An arginine on a target loop stood out at this site, touched by side chains from two helices of the starting 68-residue minibinder. The target was a histidine phosphatase family protein from Mycetocola.

Target sequence: MQITLIRHGQTDWNHQRRLQGATDVPLNETGREQARTAGATLPRAFDVVTSSPLGRARETAALLATQLDLAVVGAYPAITERSFGEAEGKTGPEVMELWPDRNYPGQESEQDLIARALVGLDEIAAAHPGQRVLAVSHGALIRLLTEAVSGAGREPVANLEPVTFERVGQTWRVVETPAGSVDSALSA

Starting binder: SMTWKERQAALRKEVSEFVTAVRRVPQPKSEEMLSELDAVQALLDADTEAKVEEAFTAWTRIFEKHEM

All structures were modeled, so every binding effect below is a prediction rather than a measurement.

## Candidate 1: R24N, F63E

The substitutions R24N and F63E were predicted to match the starting design. In binder helix 1, N24 lost a salt bridge to target E97. In helix 3, position 63 traded packing against target R17, R18, L19 and G92 for a salt bridge to R17, the loop arginine. Gains and losses may have canceled, and neither substitution was kept.

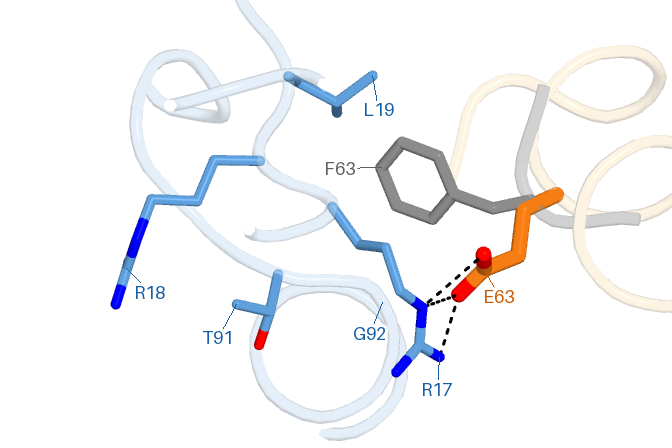
F63E beside target R17, R18, L19 and G92, with the old side chain gray, the new one orange and target residues blue. In every panel, a dashed line is a polar contact in that particular model; the text counts only contacts that most of the models share.

## Candidate 2: E17Y

In short, E17Y likely worsened binding. The binder's glutamate had rested against target P93, but the tyrosine could not be placed reliably, leaving the decline unexplained.

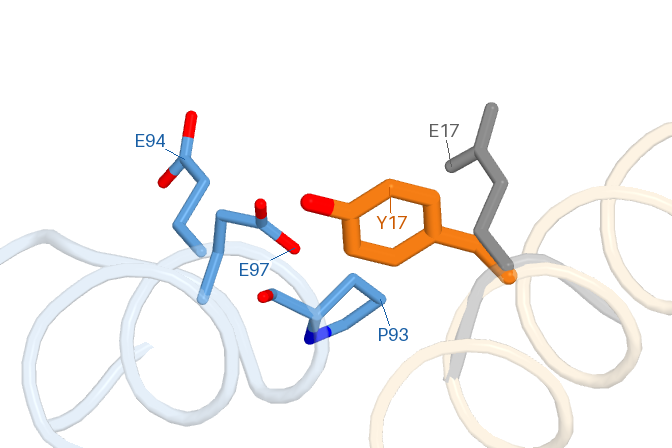
E17Y overlaid on the earlier pose, near target P93, E94 and E97.

## Candidate 3: F63D, K65F

With F63D and K65F on the binder, predicted binding fell far below the start. F63 had covered the target's R17 loop and K65 had touched target P156. Neither replacement had a dependable modeled position, and their effects could not be separated.

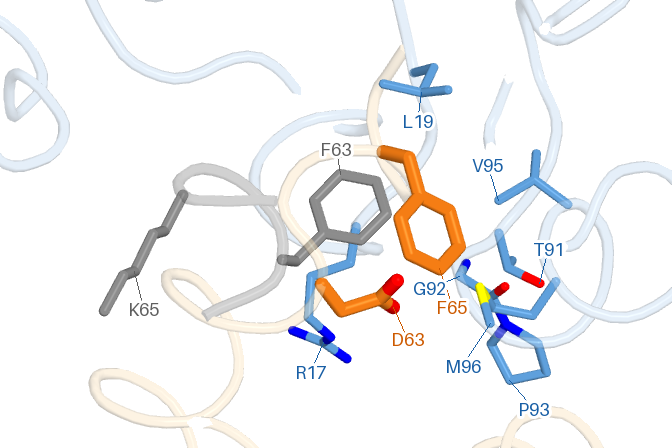
F63D and K65F overlaid on the earlier pose, near target R17, L19, G92 and M96.

## Candidate 4: R24K, E67F

R24K with E67F made the modeled hold much tighter. K24 lost the salt bridge to target E97. Binder E67 had paired with target R82 and R143 but sat near the like-charged E110. F67 instead packed against target G92, V95, M96 and R102, keeping the backbone hydrogen bond to Y104, while binder M68 gained contacts with target R82, F84 and A140. Nonpolar packing and relief of repulsion plausibly helped, though neither substitution was tested alone. Both entered the current lead.

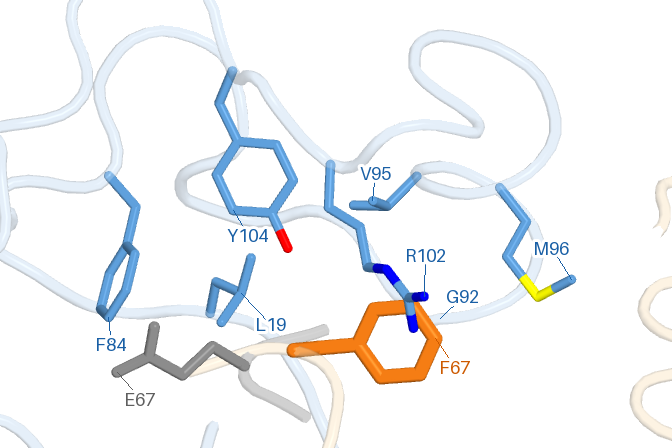
E67F among target G92, V95, M96, R102 and Y104.

## Candidate 5: E14Q, F63Y

The E14Q, F63Y variant's computed binding was weaker than the current lead's. Q14 exchanged a salt bridge with target R17 for a hydrogen bond to the target's H15 backbone. Y63 still touched R17 and bonded to its backbone, but left R18, L19 and G92. The new hydrogen bonds apparently did not repay those losses.

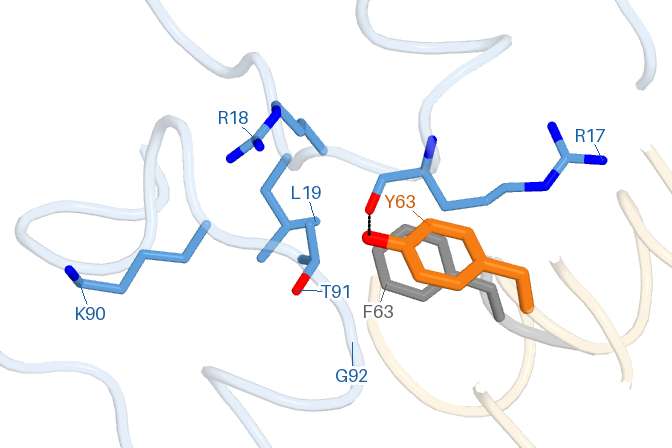
F63Y beside target R17, R18, L19 and G92.

## Candidate 6: K29D

K29D stood level with the current lead in predicted binding. The lysine, in a binder loop, had no stable partner, whereas aspartate formed a salt bridge with target R102. Binder Q27 lost its hydrogen bond to that arginine, perhaps offsetting the gain, and the lead was unchanged.

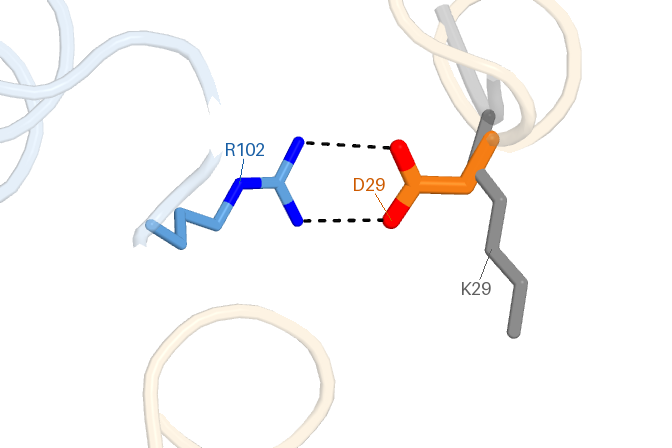
K29D beside target R102.

## Candidate 7: F18Y

For F18Y, the likely result was better binding. The phenylalanine in helix 1 had lain against target G92 and P93. Tyrosine retained both, reached M96 and hydrogen-bonded to the G92 backbone, suggesting that its hydroxyl added a polar anchor while the ring stayed packed. It was carried forward.

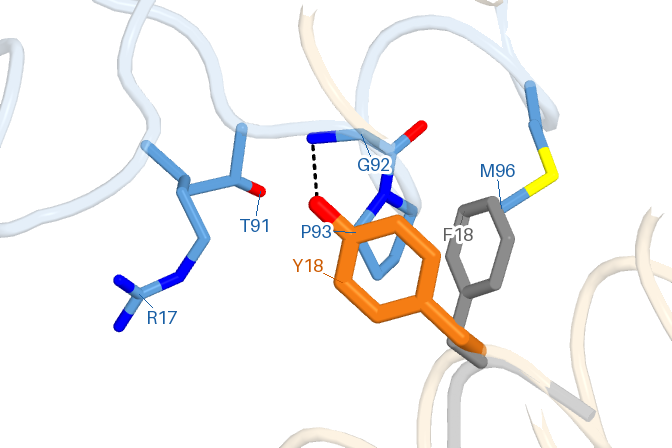
F18Y beside target G92, P93 and M96.

## Candidate 8: Q27M, K65A

Q27M and K65A brought expected binding down from the current lead. In the binder loop, Q27 had touched target M96 and P100 and hydrogen-bonded to R102; methionine kept only M96. A65 packed against target P156, which the lysine had merely grazed. The lost loop contacts seemed the likelier cause, but were not isolated.

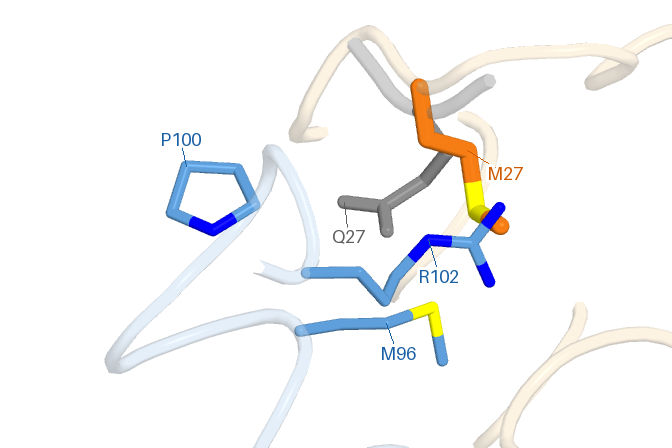
Q27M near target M96, P100 and R102.

## Candidate 9: V25H

V25H left the modeled hold neither tighter nor looser. Valine had touched only target P100; histidine added M96 and a hydrogen bond to E97. Binder Q27 meanwhile gave up target M96 and R102 for a bond to the P100 backbone, possibly an even trade overall. The lead stayed as it was.

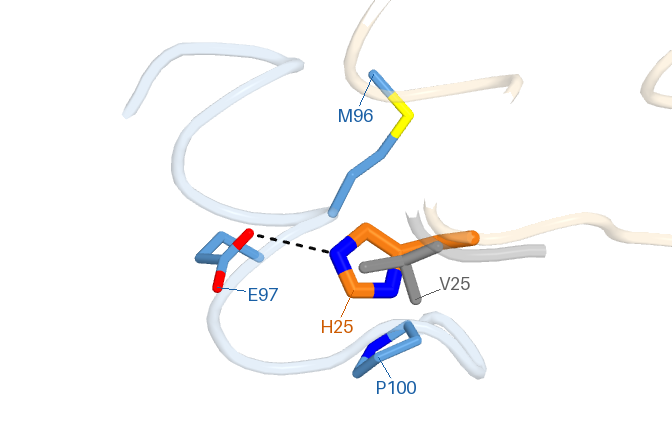
V25H beside target M96, E97 and P100.

## Candidate 10: E53L, R61A

Predicted binding of the E53L, R61A variant was far weaker than the current lead's. Binder position 53 made no lasting target contact in either form. R61 had formed a salt bridge with target E155 and leaned on P156, which alanine scarcely reached. Losing that anchor was a plausible cause, although an effect of L53 on the binder's fold could not be excluded.

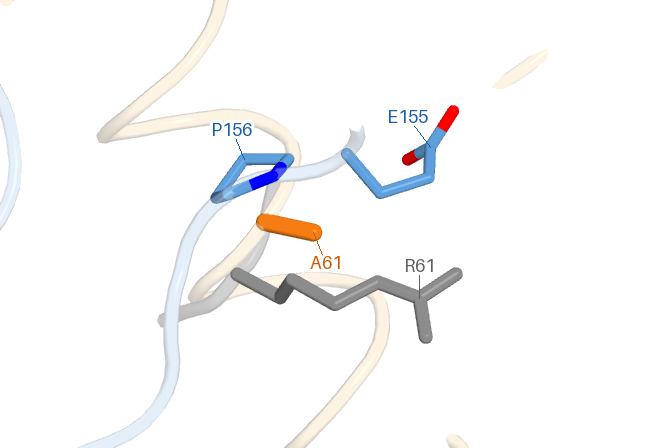
R61A near target E155 and P156.

## Candidate 11: W59L

W59L was computed to perform about as well as the current lead and was not adopted. Leucine lay against target R17 as tryptophan had, suggesting that the large ring was dispensable. Binder E14 shifted from R17 to a hydrogen bond with target H15.

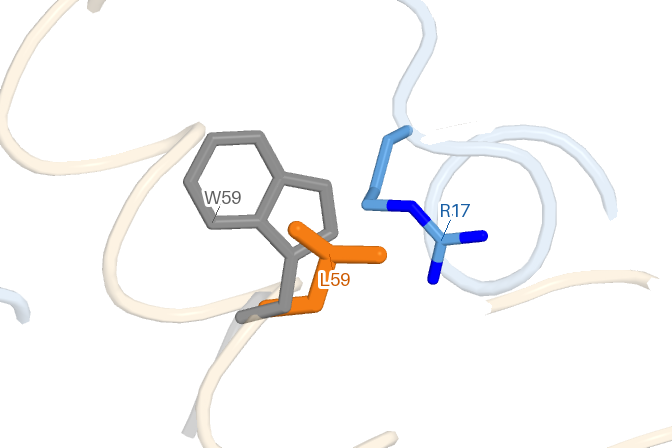
W59L beside target R17.

## Candidate 12: Y18F, Q27Y

The verdict on Y18F with Q27Y was likely worse binding. F18 preserved the ring's packing but lost the hydrogen bond to target G92. Y27 rested against target R102 without the glutamine's hydrogen bond or its M96 and P100 contacts. This fitted a useful hydroxyl at position 18, though either substitution could have contributed.

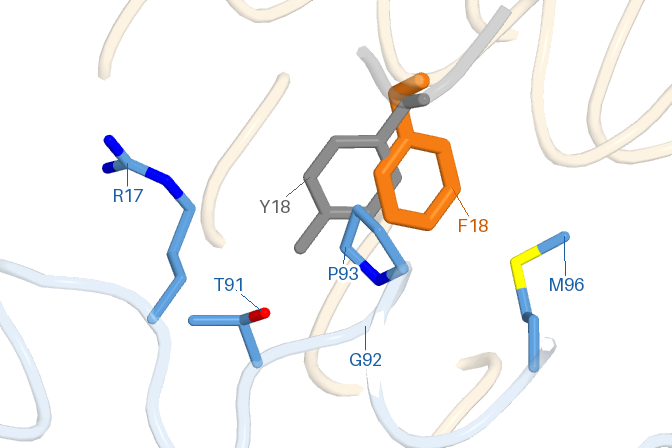
Y18F beside target G92, P93 and M96.

## Candidate 13: F67L

F67L sent predicted binding sharply down from the current lead. Leucine touched the same target residues, G92, V95, M96 and R102, so its partners alone did not explain the drop. It may have filled the space less well than a flat ring, and binder Y18 also lost its bond to G92.

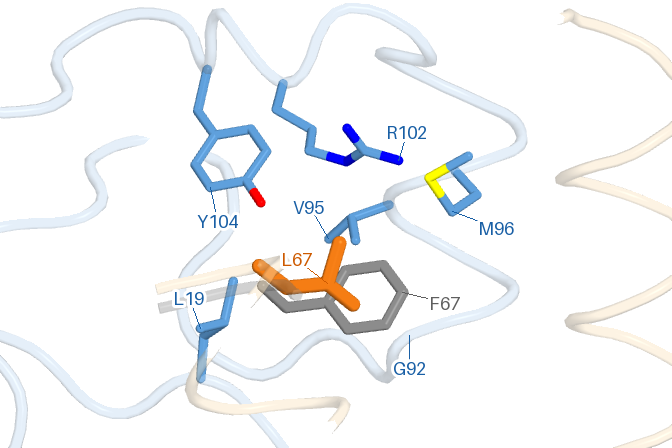
F67L among target G92, V95, M96, R102 and Y104.

## Candidate 14: E14L, F67M

Together, E14L and F67M greatly loosened the modeled hold. L14 gave up the salt bridge to target R17 and touched P93 instead. M67 retained target M96 and R102 but lost G92 and V95. That agreed with a preference for a ring at 67, although E14L may have shared the cost.

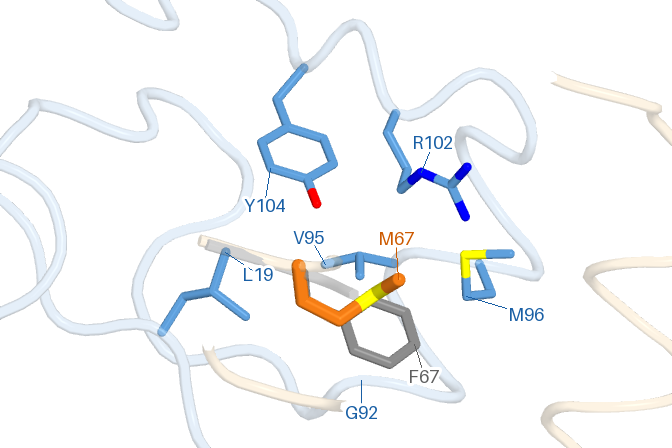
F67M among target G92, V95, M96, R102 and Y104.

## Candidate 15: V25H, K29D

The variant combining V25H and K29D was predicted to bind more strongly than the current lead, and both were kept. H25 added a hydrogen bond to target E97 while staying on P100, and the previously unengaged position 29 paired with target R102. Each had been neutral alone, K29D on an earlier lead. Because each had cost binder Q27 its bond to R102, the pair may have paid that price once for two gains.

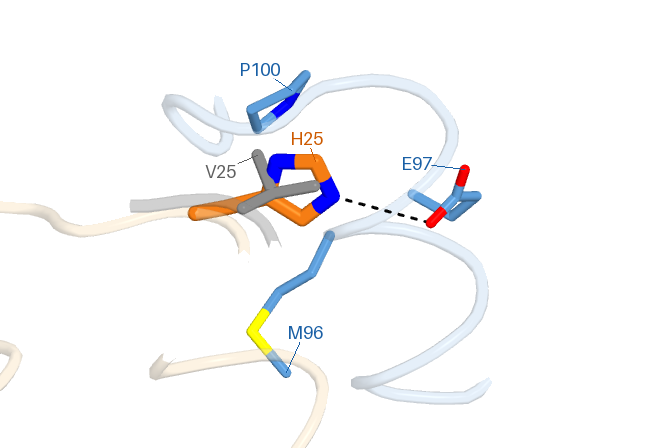
V25H near target M96, E97 and P100.

## Candidate 16: D29P, F56Y

D29P with F56Y was predicted to underperform the current lead by a wide margin. Proline removed the salt bridge to target R102, and Y56 kept target R17 but lost H15. Binder Y18 and H25 also lost their hydrogen bonds, hinting at a broader shift that could not be assigned to either substitution.

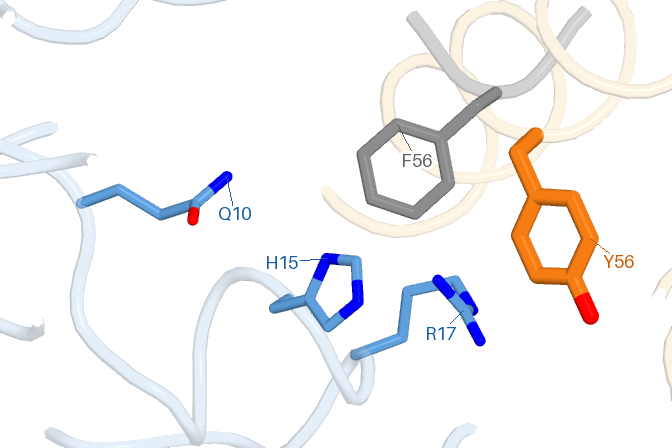
F56Y beside target Q10, H15 and R17.

## What the predictions favored

Candidate 15 was the best overall, with far better predicted binding than the start and a confidently modeled interface. It carried F18Y, R24K, V25H, K29D and E67F.

Final binder: SMTWKERQAALRKEVSEYVTAVRKHPQPDSEEMLSELDAVQALLDADTEAKVEEAFTAWTRIFEKHFM

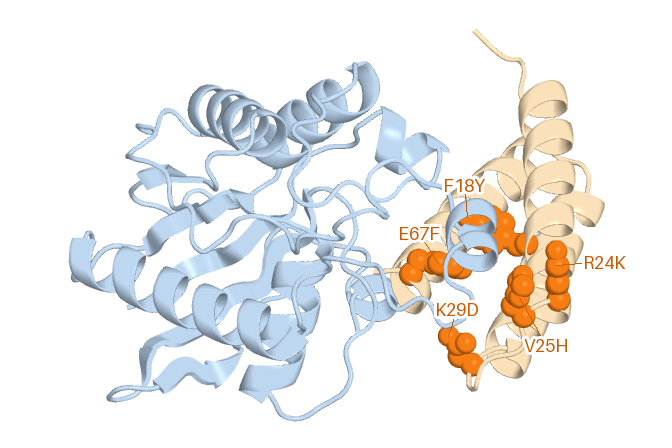
The final complex, with the target pale blue, the binder pale orange and side chains that differ from the start as orange spheres.

The predictions most clearly favored two binder rings around target G92 and M96: phenylalanine at 67, where leucine fared far worse, and tyrosine at 18, bonding to the target backbone. In the binder loop they favored H25 and D29 together, facing target E97 and R102. Evidence from paired substitutions, which was less certain, supported keeping binder Q27 near target P100, R61 opposite target E155, and E14 and F56 beside target R17.

Binder position 59 tolerated leucine, and 63 tolerated glutamate alongside R24N, though candidates with aspartate or tyrosine at 63 fell behind. The models argued against tyrosine at binder position 17, replacing the ring at 67 with an aliphatic chain, and counting on a new polar contact that displaced an existing one.